# Side-chain changes at a nanobody interface with a DUF427 protein

A loop serine, set between a tyrosine and a proline, offered its backbone for hydrogen bonding at this site on the target, a DUF427 domain-containing protein from Rhodospirillaceae. All structures and outcomes described here were computed predictions, and none was measured experimentally.

Target sequence: MSLPNPAPGFLKHSDRSMNYSHSDKTIKVLFNEAILATTKGCIILIEENYSPVIYIPADDIRFEFMEKTQCSTYCPFKGTASYWNIKSDQNFEENAAWSYLDPFDEALIIRGYLAFYPNKVSAINIY

Starting nanobody sequence: QVQLQESGGGLVQPGGSLRLSCAASGFTFDEYDMSWVRQAPGEGREWVSTIMVYADFEYYADSVEGRFTIARDNVKNTLYLLMDSLKSDDTAVYYCARLKFAPPDGGRSYWGQGTQVTVSS

Here is the predicted structure of the unmutated complex.
Amino acid sequence: MSLPNPAPGFLKHSDRSMNYSHSDKTIKVLFNEAILATTKGCIILIEENYSPVIYIPADDIRFEFMEKTQCSTYCPFKGTASYWNIKSDQNFEENAAWSYLDPFDEALIIRGYLAFYPNKVSAINIY
Amino acid sequence: QVQLQESGGGLVQPGGSLRLSCAASGFTFDEYDMSWVRQAPGEGREWVSTIMVYADFEYYADSVEGRFTIARDNVKNTLYLLMDSLKSDDTAVYYCARLKFAPPDGGRSYWGQGTQVTVSS
């Protein structure tokens, strides 16, 4: 039985808009010649005052190209983010992806999903 | 310096149509998602629509879906909002925005000065 873990950010910003929606579009993430991910199971987060973020299921990520780092950051609405480097052959991008591995209750839908910074990958193609 | 300049607002009757434009400069327009956000008198800002860099991804608030269309012209560096079937509830100042990317920290947001849309009978 897991204990409740409500996001504290909503105490101060009770009307903060956070919209999570499933998408059946095919998403492919490329890093140089490597395909980092292919999925039809992504979740799009539209968060107040932020650009949309594409969250990709962990099962659709090729983790042989990923290296977890010690970097972490805190969001009062989602929890603590963990970070990954991307490495493929001689190419490397530091802290290029993040995930909420133990998010607050309100963000459980994206637990363990990874999101990529678009400027740290070669392409995020959508079909 | 990032600059966003909205135009095309005005007074329109319920059921009418309006096209908003946003001229963008000071950045590589086709590398950024672009958004419309509106603010009615005495209310907070309400997200309206976003068009992602990848042109097949347009998203709309439930309140405007089916009535509004977001579009971009990467040659003219211009963002559009085509508004059909306007209602009094659509009365607001409409802002063009390049919103910051993702918490954790993804930079800062940039906003235009806004254009007034008034829907009255």

Numbering ran sequentially along each chain, without an antibody scheme, and all mutations were in the binder. Initially, binder CDR3 residues 99 to 104 met that serine, target Ser51, and the target aromatics Tyr50, Tyr83, Trp98 and Tyr117. Binder CDR2 covered a largely aliphatic patch including target Ile44, Ile46, Pro52 and Ile126. Each candidate was built from, and compared with, the best design so far, called the working design.

## 1. p.Lys100Arg

For binding to the target, p.Lys100Arg was predicted to be inconsequential. Both lysine and arginine lay against target Tyr50 and formed a backbone-to-backbone hydrogen bond with target Ser51. The long cationic side chains appeared interchangeable beside this ring, and the starting design was kept.

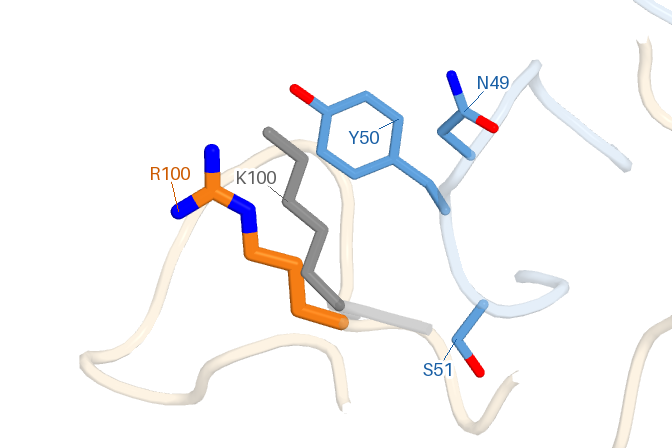
The p.Lys100Arg site, with the old side chain in gray, the new one in orange, and target Asn49, Tyr50 and Ser51 in blue. Only one of the repeated predictions is pictured each time, with dashes for its possible hydrogen bonds; the description keeps to bonds found in a majority of the models.

## 2. p.Asp33Ser + p.Met52Leu + p.Lys100Ser

With p.Asp33Ser + p.Met52Leu + p.Lys100Ser, predicted binding came out weaker than for the working design. Binder Asp33 had touched target Ser51, binder Met52 target Pro52 and Ile54, and binder Lys100 target Tyr50. Shorter side chains may have loosened this packing, but the candidate could not be placed reliably on the target and was dropped.

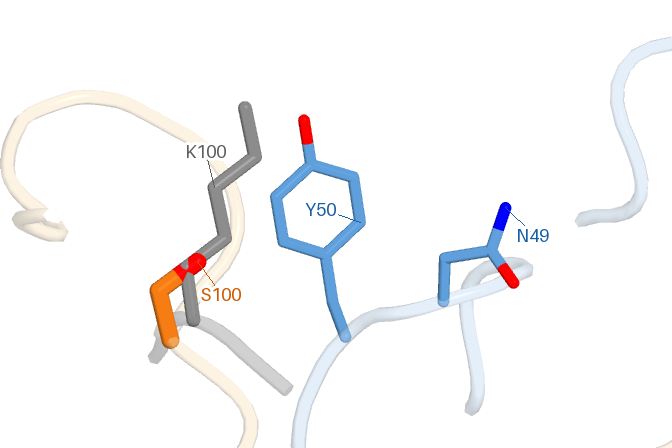
The p.Lys100Ser site beside target Asn49 and Tyr50.

## 3. p.Leu99Thr

Here p.Leu99Thr was examined, and predicted binding was greatly diminished by it. Binder Leu99 had rested on target Asn49 and Tyr50, its backbone hydrogen-bonded to target Ser51. No dependable complex emerged for threonine, which, being shorter, polar and β-branched, plausibly fitted this loop poorly. Leucine was retained.

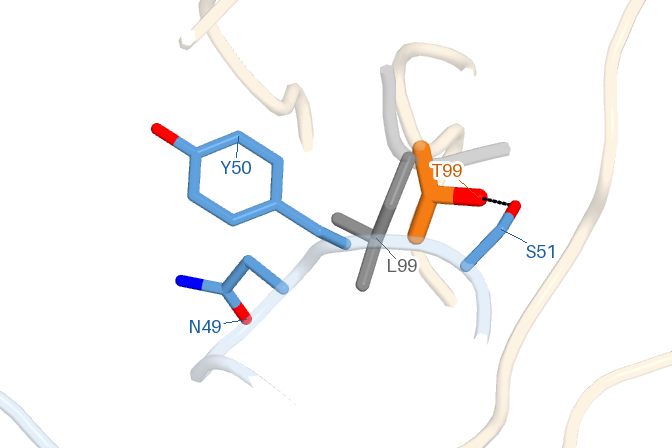
The p.Leu99Thr site beside target Asn49, Tyr50 and Ser51.

## 4. p.Ala55Ser + p.Lys100Arg + p.Ala102Gly

For binding to the target, p.Ala55Ser + p.Lys100Arg + p.Ala102Gly was predicted to be beneficial. Binder position 55 had no persistent contact before or after, and Arg100 reproduced the lysine's interactions. Binder Ala102 had leaned on target Trp98, whereas glycine only grazed target Tyr50, Trp98 and Tyr117.

Binder Leu99 and Phe101 gained packing against target Ser51, and binder Pro103 moved from target Tyr50 to Trp98, while some CDR2 packing was lost. Glycine may have let CDR3 resettle, although its effect was not isolated. All three mutations entered the working design.

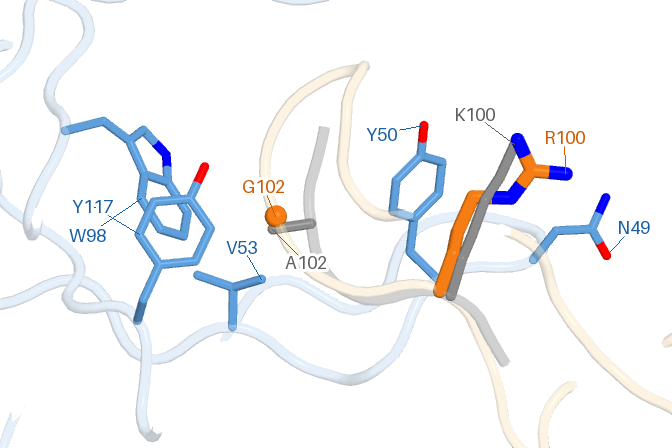
The p.Lys100Arg + p.Ala102Gly sites with target Tyr50, Trp98 and Tyr117.

## 5. p.Phe57Tyr

With p.Phe57Tyr, modelled binding came out stronger than for the working design. Either ring at this CDR2 position contacted target Lys25 and Ile126, and a hydroxyl may suit such partly polar surroundings. Elsewhere, binder Asp33 gained a hydrogen bond to target Ser51 as binder Leu99 lost its own. Binder Tyr54 reached target Ser122, and binder Phe101 shed some packing, so the benefit may have been indirect. The tyrosine was carried forward.

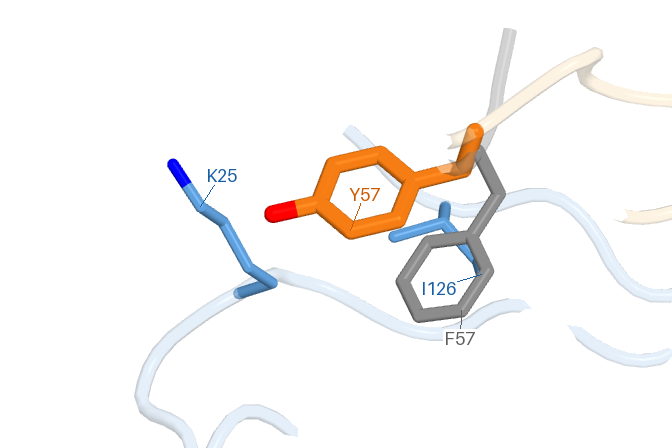
The p.Phe57Tyr site beside target Lys25 and Ile126.

## 6. p.Tyr54Thr + p.Leu99Phe + p.Pro103Tyr

Here p.Tyr54Thr + p.Leu99Phe + p.Pro103Tyr was examined, and predicted binding was sharply diminished. In the working design, binder Tyr54 hydrogen-bonded to the backbone of target Pro118 and Val121. Binder Leu99 covered target Asn49 to Ser51, and binder Pro103 sat among target Tyr83, Trp98 and Tyr117. The candidate altered all these regions and gave no trustworthy binding geometry, leaving the cause unresolved. It was discarded.

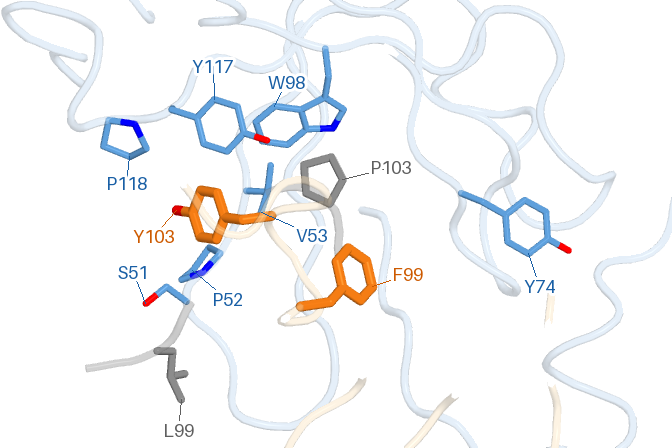
The p.Leu99Phe + p.Pro103Tyr sites with target Ser51, Trp98 and Tyr117.

## 7. p.Pro104Ile

For binding to the target, p.Pro104Ile was computed to make little difference. Binder Pro104 had only brushed target Thr73 and Tyr74. Isoleucine packed against target Thr73 and Tyr83, and its backbone hydrogen-bonded to target Tyr117. The contacts did not explain why this closer engagement brought no advantage, and proline stayed.

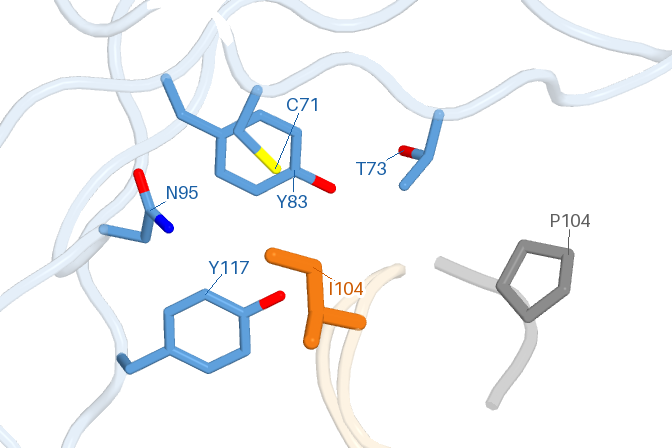
The p.Pro104Ile site near target Thr73, Tyr83 and Tyr117, with the old binder superposed on the new pose.

## 8. p.Pro103Ala

With p.Pro103Ala, predicted binding was weaker than for the working design. Alanine kept the proline's contacts with target Trp98 and Tyr117 but not Tyr83. Binder Phe101 and Pro104 gained packing, while binder Ser109 lost a hydrogen bond to the backbone of target Asn49. These opposing changes offered no clear explanation, and the mutation was not adopted.

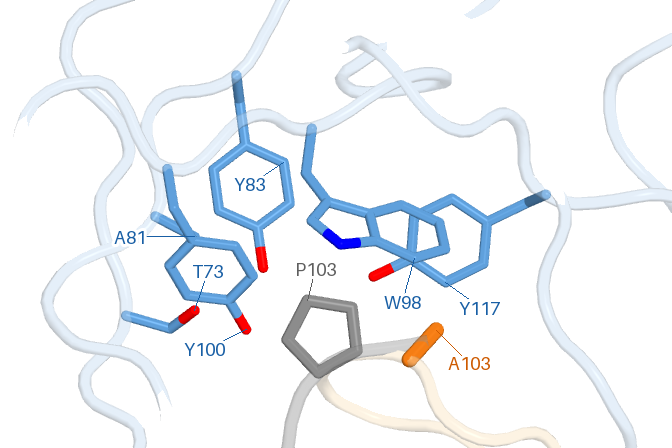
The p.Pro103Ala site among target Tyr83, Trp98 and Tyr117.

## 9. p.Tyr59Thr + p.Leu99Gln + p.Gly102Pro

Here p.Tyr59Thr + p.Leu99Gln + p.Gly102Pro was examined, and computed binding fell steeply. Binder Tyr59 had lain on target Ile44 and Pro52, binder Leu99 on the target's serine loop, and binder Gly102 lightly against the target aromatics. Lost hydrophobic surface or a stiffened CDR3 could have been responsible, but the new complex was too uncertain to tell. The working design stood.

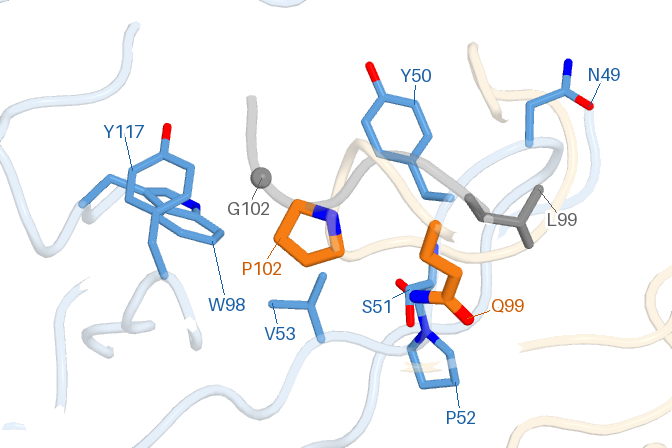
The p.Leu99Gln + p.Gly102Pro sites, superposed on the earlier pose, with target Tyr50, Ser51 and Trp98.

## 10. p.Ser55Asn + p.Arg100Gly

For binding to the target, p.Ser55Asn + p.Arg100Gly was predicted to be harmful. At binder position 55, both residues merely skimmed target Ile124 to Ile126. Binder Gly100 preserved the backbone hydrogen bond with target Ser51 but lacked the arginine's packing against target Tyr50. That loss, perhaps with added backbone freedom, seemed the likelier cause, though it was not tested alone. Neither mutation was kept.

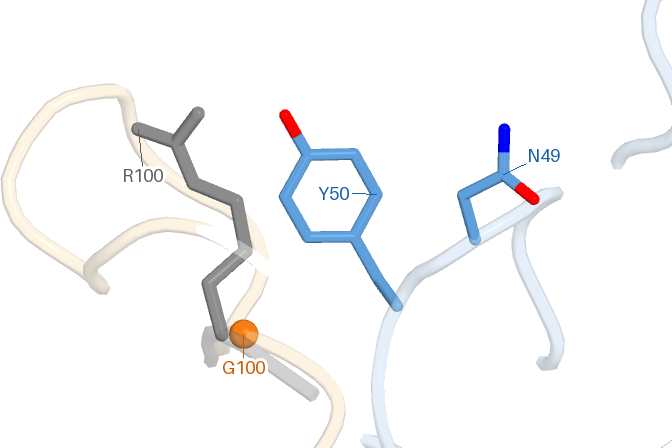
The p.Arg100Gly site beside target Asn49 and Tyr50.

## 11. p.Pro103Gly + p.Arg108Lys

With p.Pro103Gly + p.Arg108Lys, predicted binding came out stronger than for the working design. Binder position 108 made no lasting contact with either side chain. Binder Gly103 gave up the proline's packing among the target aromatics and only grazed target Val53 and Trp98.

However, binder Phe101 now engaged both of those residues, and binder Gly102 formed a backbone-to-backbone hydrogen bond with target Ser51, although binder Asp33 and Ser109 lost their hydrogen bonds. Glycine may have allowed a loop shape unavailable to proline or alanine, but a contribution from the lysine could not be excluded. Both mutations were carried forward.

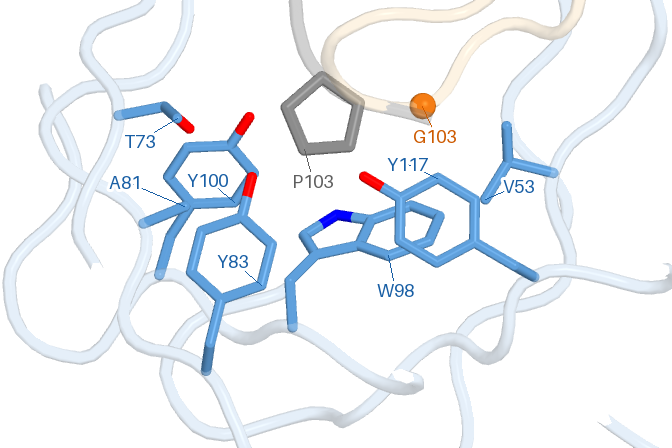
The p.Pro103Gly site with target Val53, Tyr83, Trp98 and Tyr117.

## 12. p.Tyr54Asn

Here p.Tyr54Asn was examined, and modelled binding was severely diminished by it. Binder Tyr54 had hydrogen-bonded to the backbone of target Pro118 and Val121 while packing against target Pro118 and Ser122 to Ile124. Asparagine held no stable contact, presumably because it lacked both the reach and the broad ring of tyrosine. A new contact between binder Met52 and target Ile54 did not compensate, and tyrosine remained.

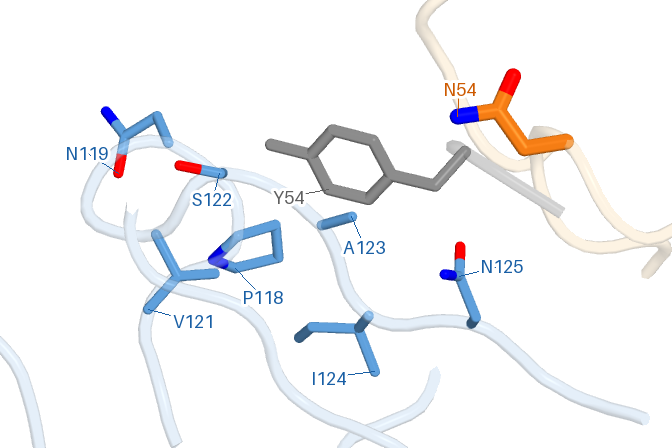
The p.Tyr54Asn site beside target Pro118 and Val121 to Ile124.

## 13. p.Tyr54Asn + p.Phe101Tyr + p.Pro104Ala

For binding to the target, p.Tyr54Asn + p.Phe101Tyr + p.Pro104Ala was predicted to be very harmful. Binder Asn54 bonded to the backbone of target Pro118 and touched target Ala123, but missed the tyrosine's other partners. Binder Tyr101 kept the phenylalanine's contacts and added target Ser51. Binder Ala104 made only glancing contacts, whereas proline had by then engaged target Tyr83, Trp98 and Tyr117. Given candidate 12, the asparagine could have sufficed to cause the decline. The set was rejected.

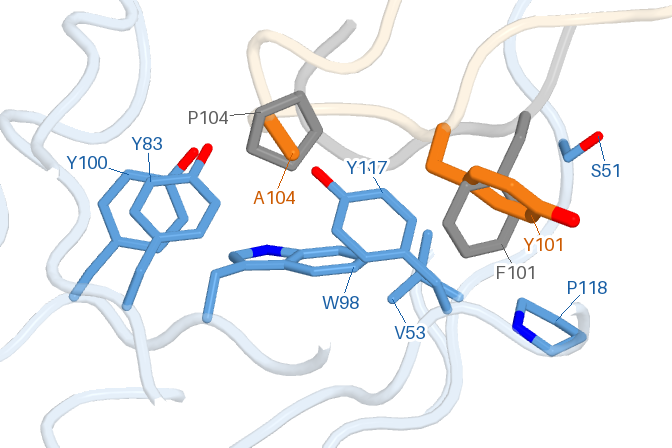
The p.Phe101Tyr + p.Pro104Ala sites with target Ser51, Tyr83, Trp98 and Tyr117.

## 14. p.Gly103Ala + p.Pro104Lys

With p.Gly103Ala + p.Pro104Lys, computed binding came out far weaker than for the working design. Binder Ala103 packed more firmly on target Trp98 than glycine had and took over the backbone hydrogen bond to target Tyr117. Binder Lys104 touched only target Thr73, forfeiting the proline's aromatic partners. Hydrogen bonds from binder Gly102 to target Ser51 and from binder Tyr54 to target Val121 also disappeared, suggesting a disturbance beyond the mutated positions. Both mutations were dropped.

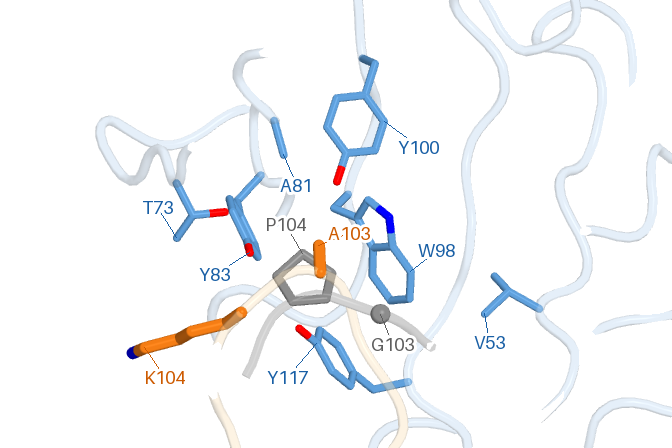
The p.Gly103Ala + p.Pro104Lys sites with target Thr73, Tyr83, Trp98 and Tyr117.

## 15. p.Asp33Ser + p.Tyr54Asp + p.Leu99Glu

Here p.Asp33Ser + p.Tyr54Asp + p.Leu99Glu was examined, and predicted binding was greatly reduced. Binder Asp33 had touched target Ser51, binder Tyr54 the segment around target Val121, and binder Leu99 target Asn49 and Tyr50. Carboxylates are costly to bury and probably suited the last two positions poorly, although no reliable complex was available to confirm this. The working design was unchanged.

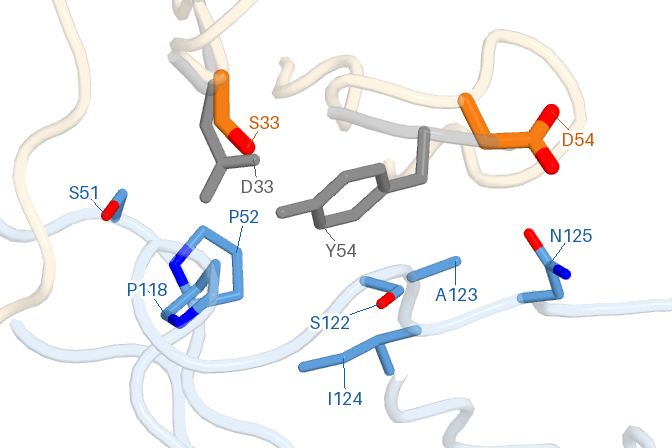
The p.Asp33Ser + p.Tyr54Asp sites, superposed on the earlier pose, with target Ser51, Pro118 and Ala123.

## 16. p.Phe101Leu

For binding to the target, p.Phe101Leu was predicted to be beneficial. Leucine kept the phenylalanine's contacts with target Tyr117 and Pro118 and exchanged target Val53 and Trp98 for Ser51. Binder Asp33 regained its hydrogen bond to target Ser51, while the backbone of binder Gly102 switched from that serine to target Tyr117. Binder Pro104 shifted from target Trp98 to Thr73. A smaller hydrophobic side chain may have seated the loop more comfortably, and the mutation was adopted.

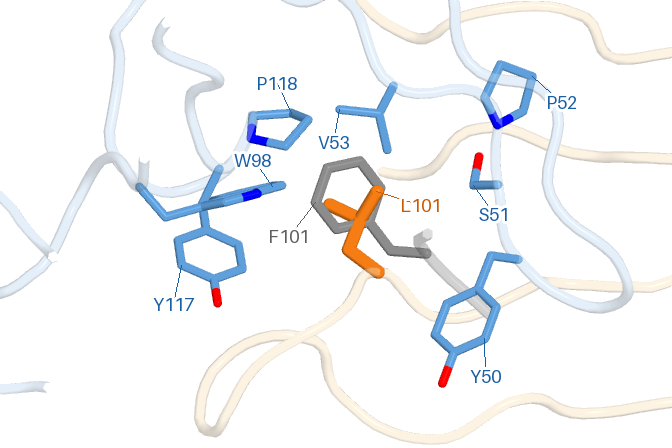
The p.Phe101Leu site with target Ser51, Val53, Trp98, Tyr117 and Pro118.

## 17. p.Leu99Phe

With p.Leu99Phe, predicted binding came out much weaker than for the working design. Phenylalanine still lay on target Asn49 and Tyr50, with a backbone hydrogen bond replacing the packing against target Ser51. However, binder Leu101 lost target Ser51, and binder Tyr54 lost target Val121 and Ser122, despite some new packing elsewhere. The larger ring may have nudged the whole binder out of position. Leucine was retained.

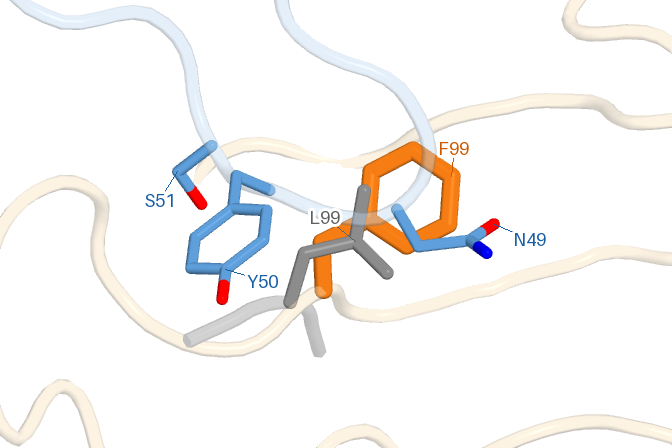
The p.Leu99Phe site beside target Asn49, Tyr50 and Ser51.

## The final design and what the predictions favored

Candidate 16 was the best overall, with a confidently modelled interface and far better predicted binding than the starting nanobody. It carried p.Ala55Ser + p.Phe57Tyr + p.Lys100Arg + p.Phe101Leu + p.Ala102Gly + p.Pro103Gly + p.Arg108Lys.

Final sequence: QVQLQESGGGLVQPGGSLRLSCAASGFTFDEYDMSWVRQAPGEGREWVSTIMVYSDYEYYADSVEGRFTIARDNVKNTLYLLMDSLKSDDTAVYYCARLRLGGPDGGKSYWGQGTQVTVSS

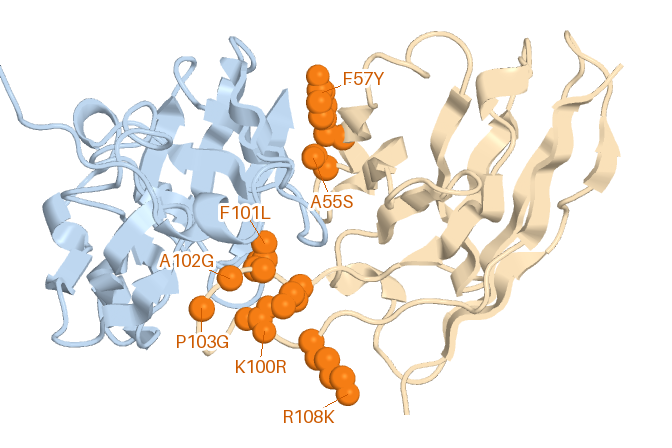
The whole final complex, with the target in pale blue, the binder in pale orange, and side chains differing from the start as orange spheres.

The predictions favored a binder anchored by Tyr54 and Leu99. The tyrosine combined ring packing with hydrogen bonds to the backbone of target Pro118 and Val121, and the leucine supplied a medium-sized aliphatic group against target Asn49 to Ser51. At binder position 100, a long side chain, lysine or arginine, covered target Tyr50 while the backbone paired with target Ser51.

Facing the target aromatics, the preferred CDR3 had leucine at 101, glycines at 102 and 103 (each introduced alongside other mutations), and proline at 104, where isoleucine was also tolerated. Binder Tyr57 and Tyr59 covered target Ile126, binder Asp33 hydrogen-bonded to target Ser51, and binder Asp105, which was never varied, formed a salt bridge with target Lys120.

The predictions argued most clearly against short polar residues at binder position 54 and against polar or bulkier ones at 99. Alanine at binder position 103 was also disfavored, as were, in combinations only, small residues at 100 and alanine or lysine at 104. Additional contacts did not by themselves improve predicted binding, and smaller CDR3 residues were favored at 101 to 103 while both anchors stayed in place.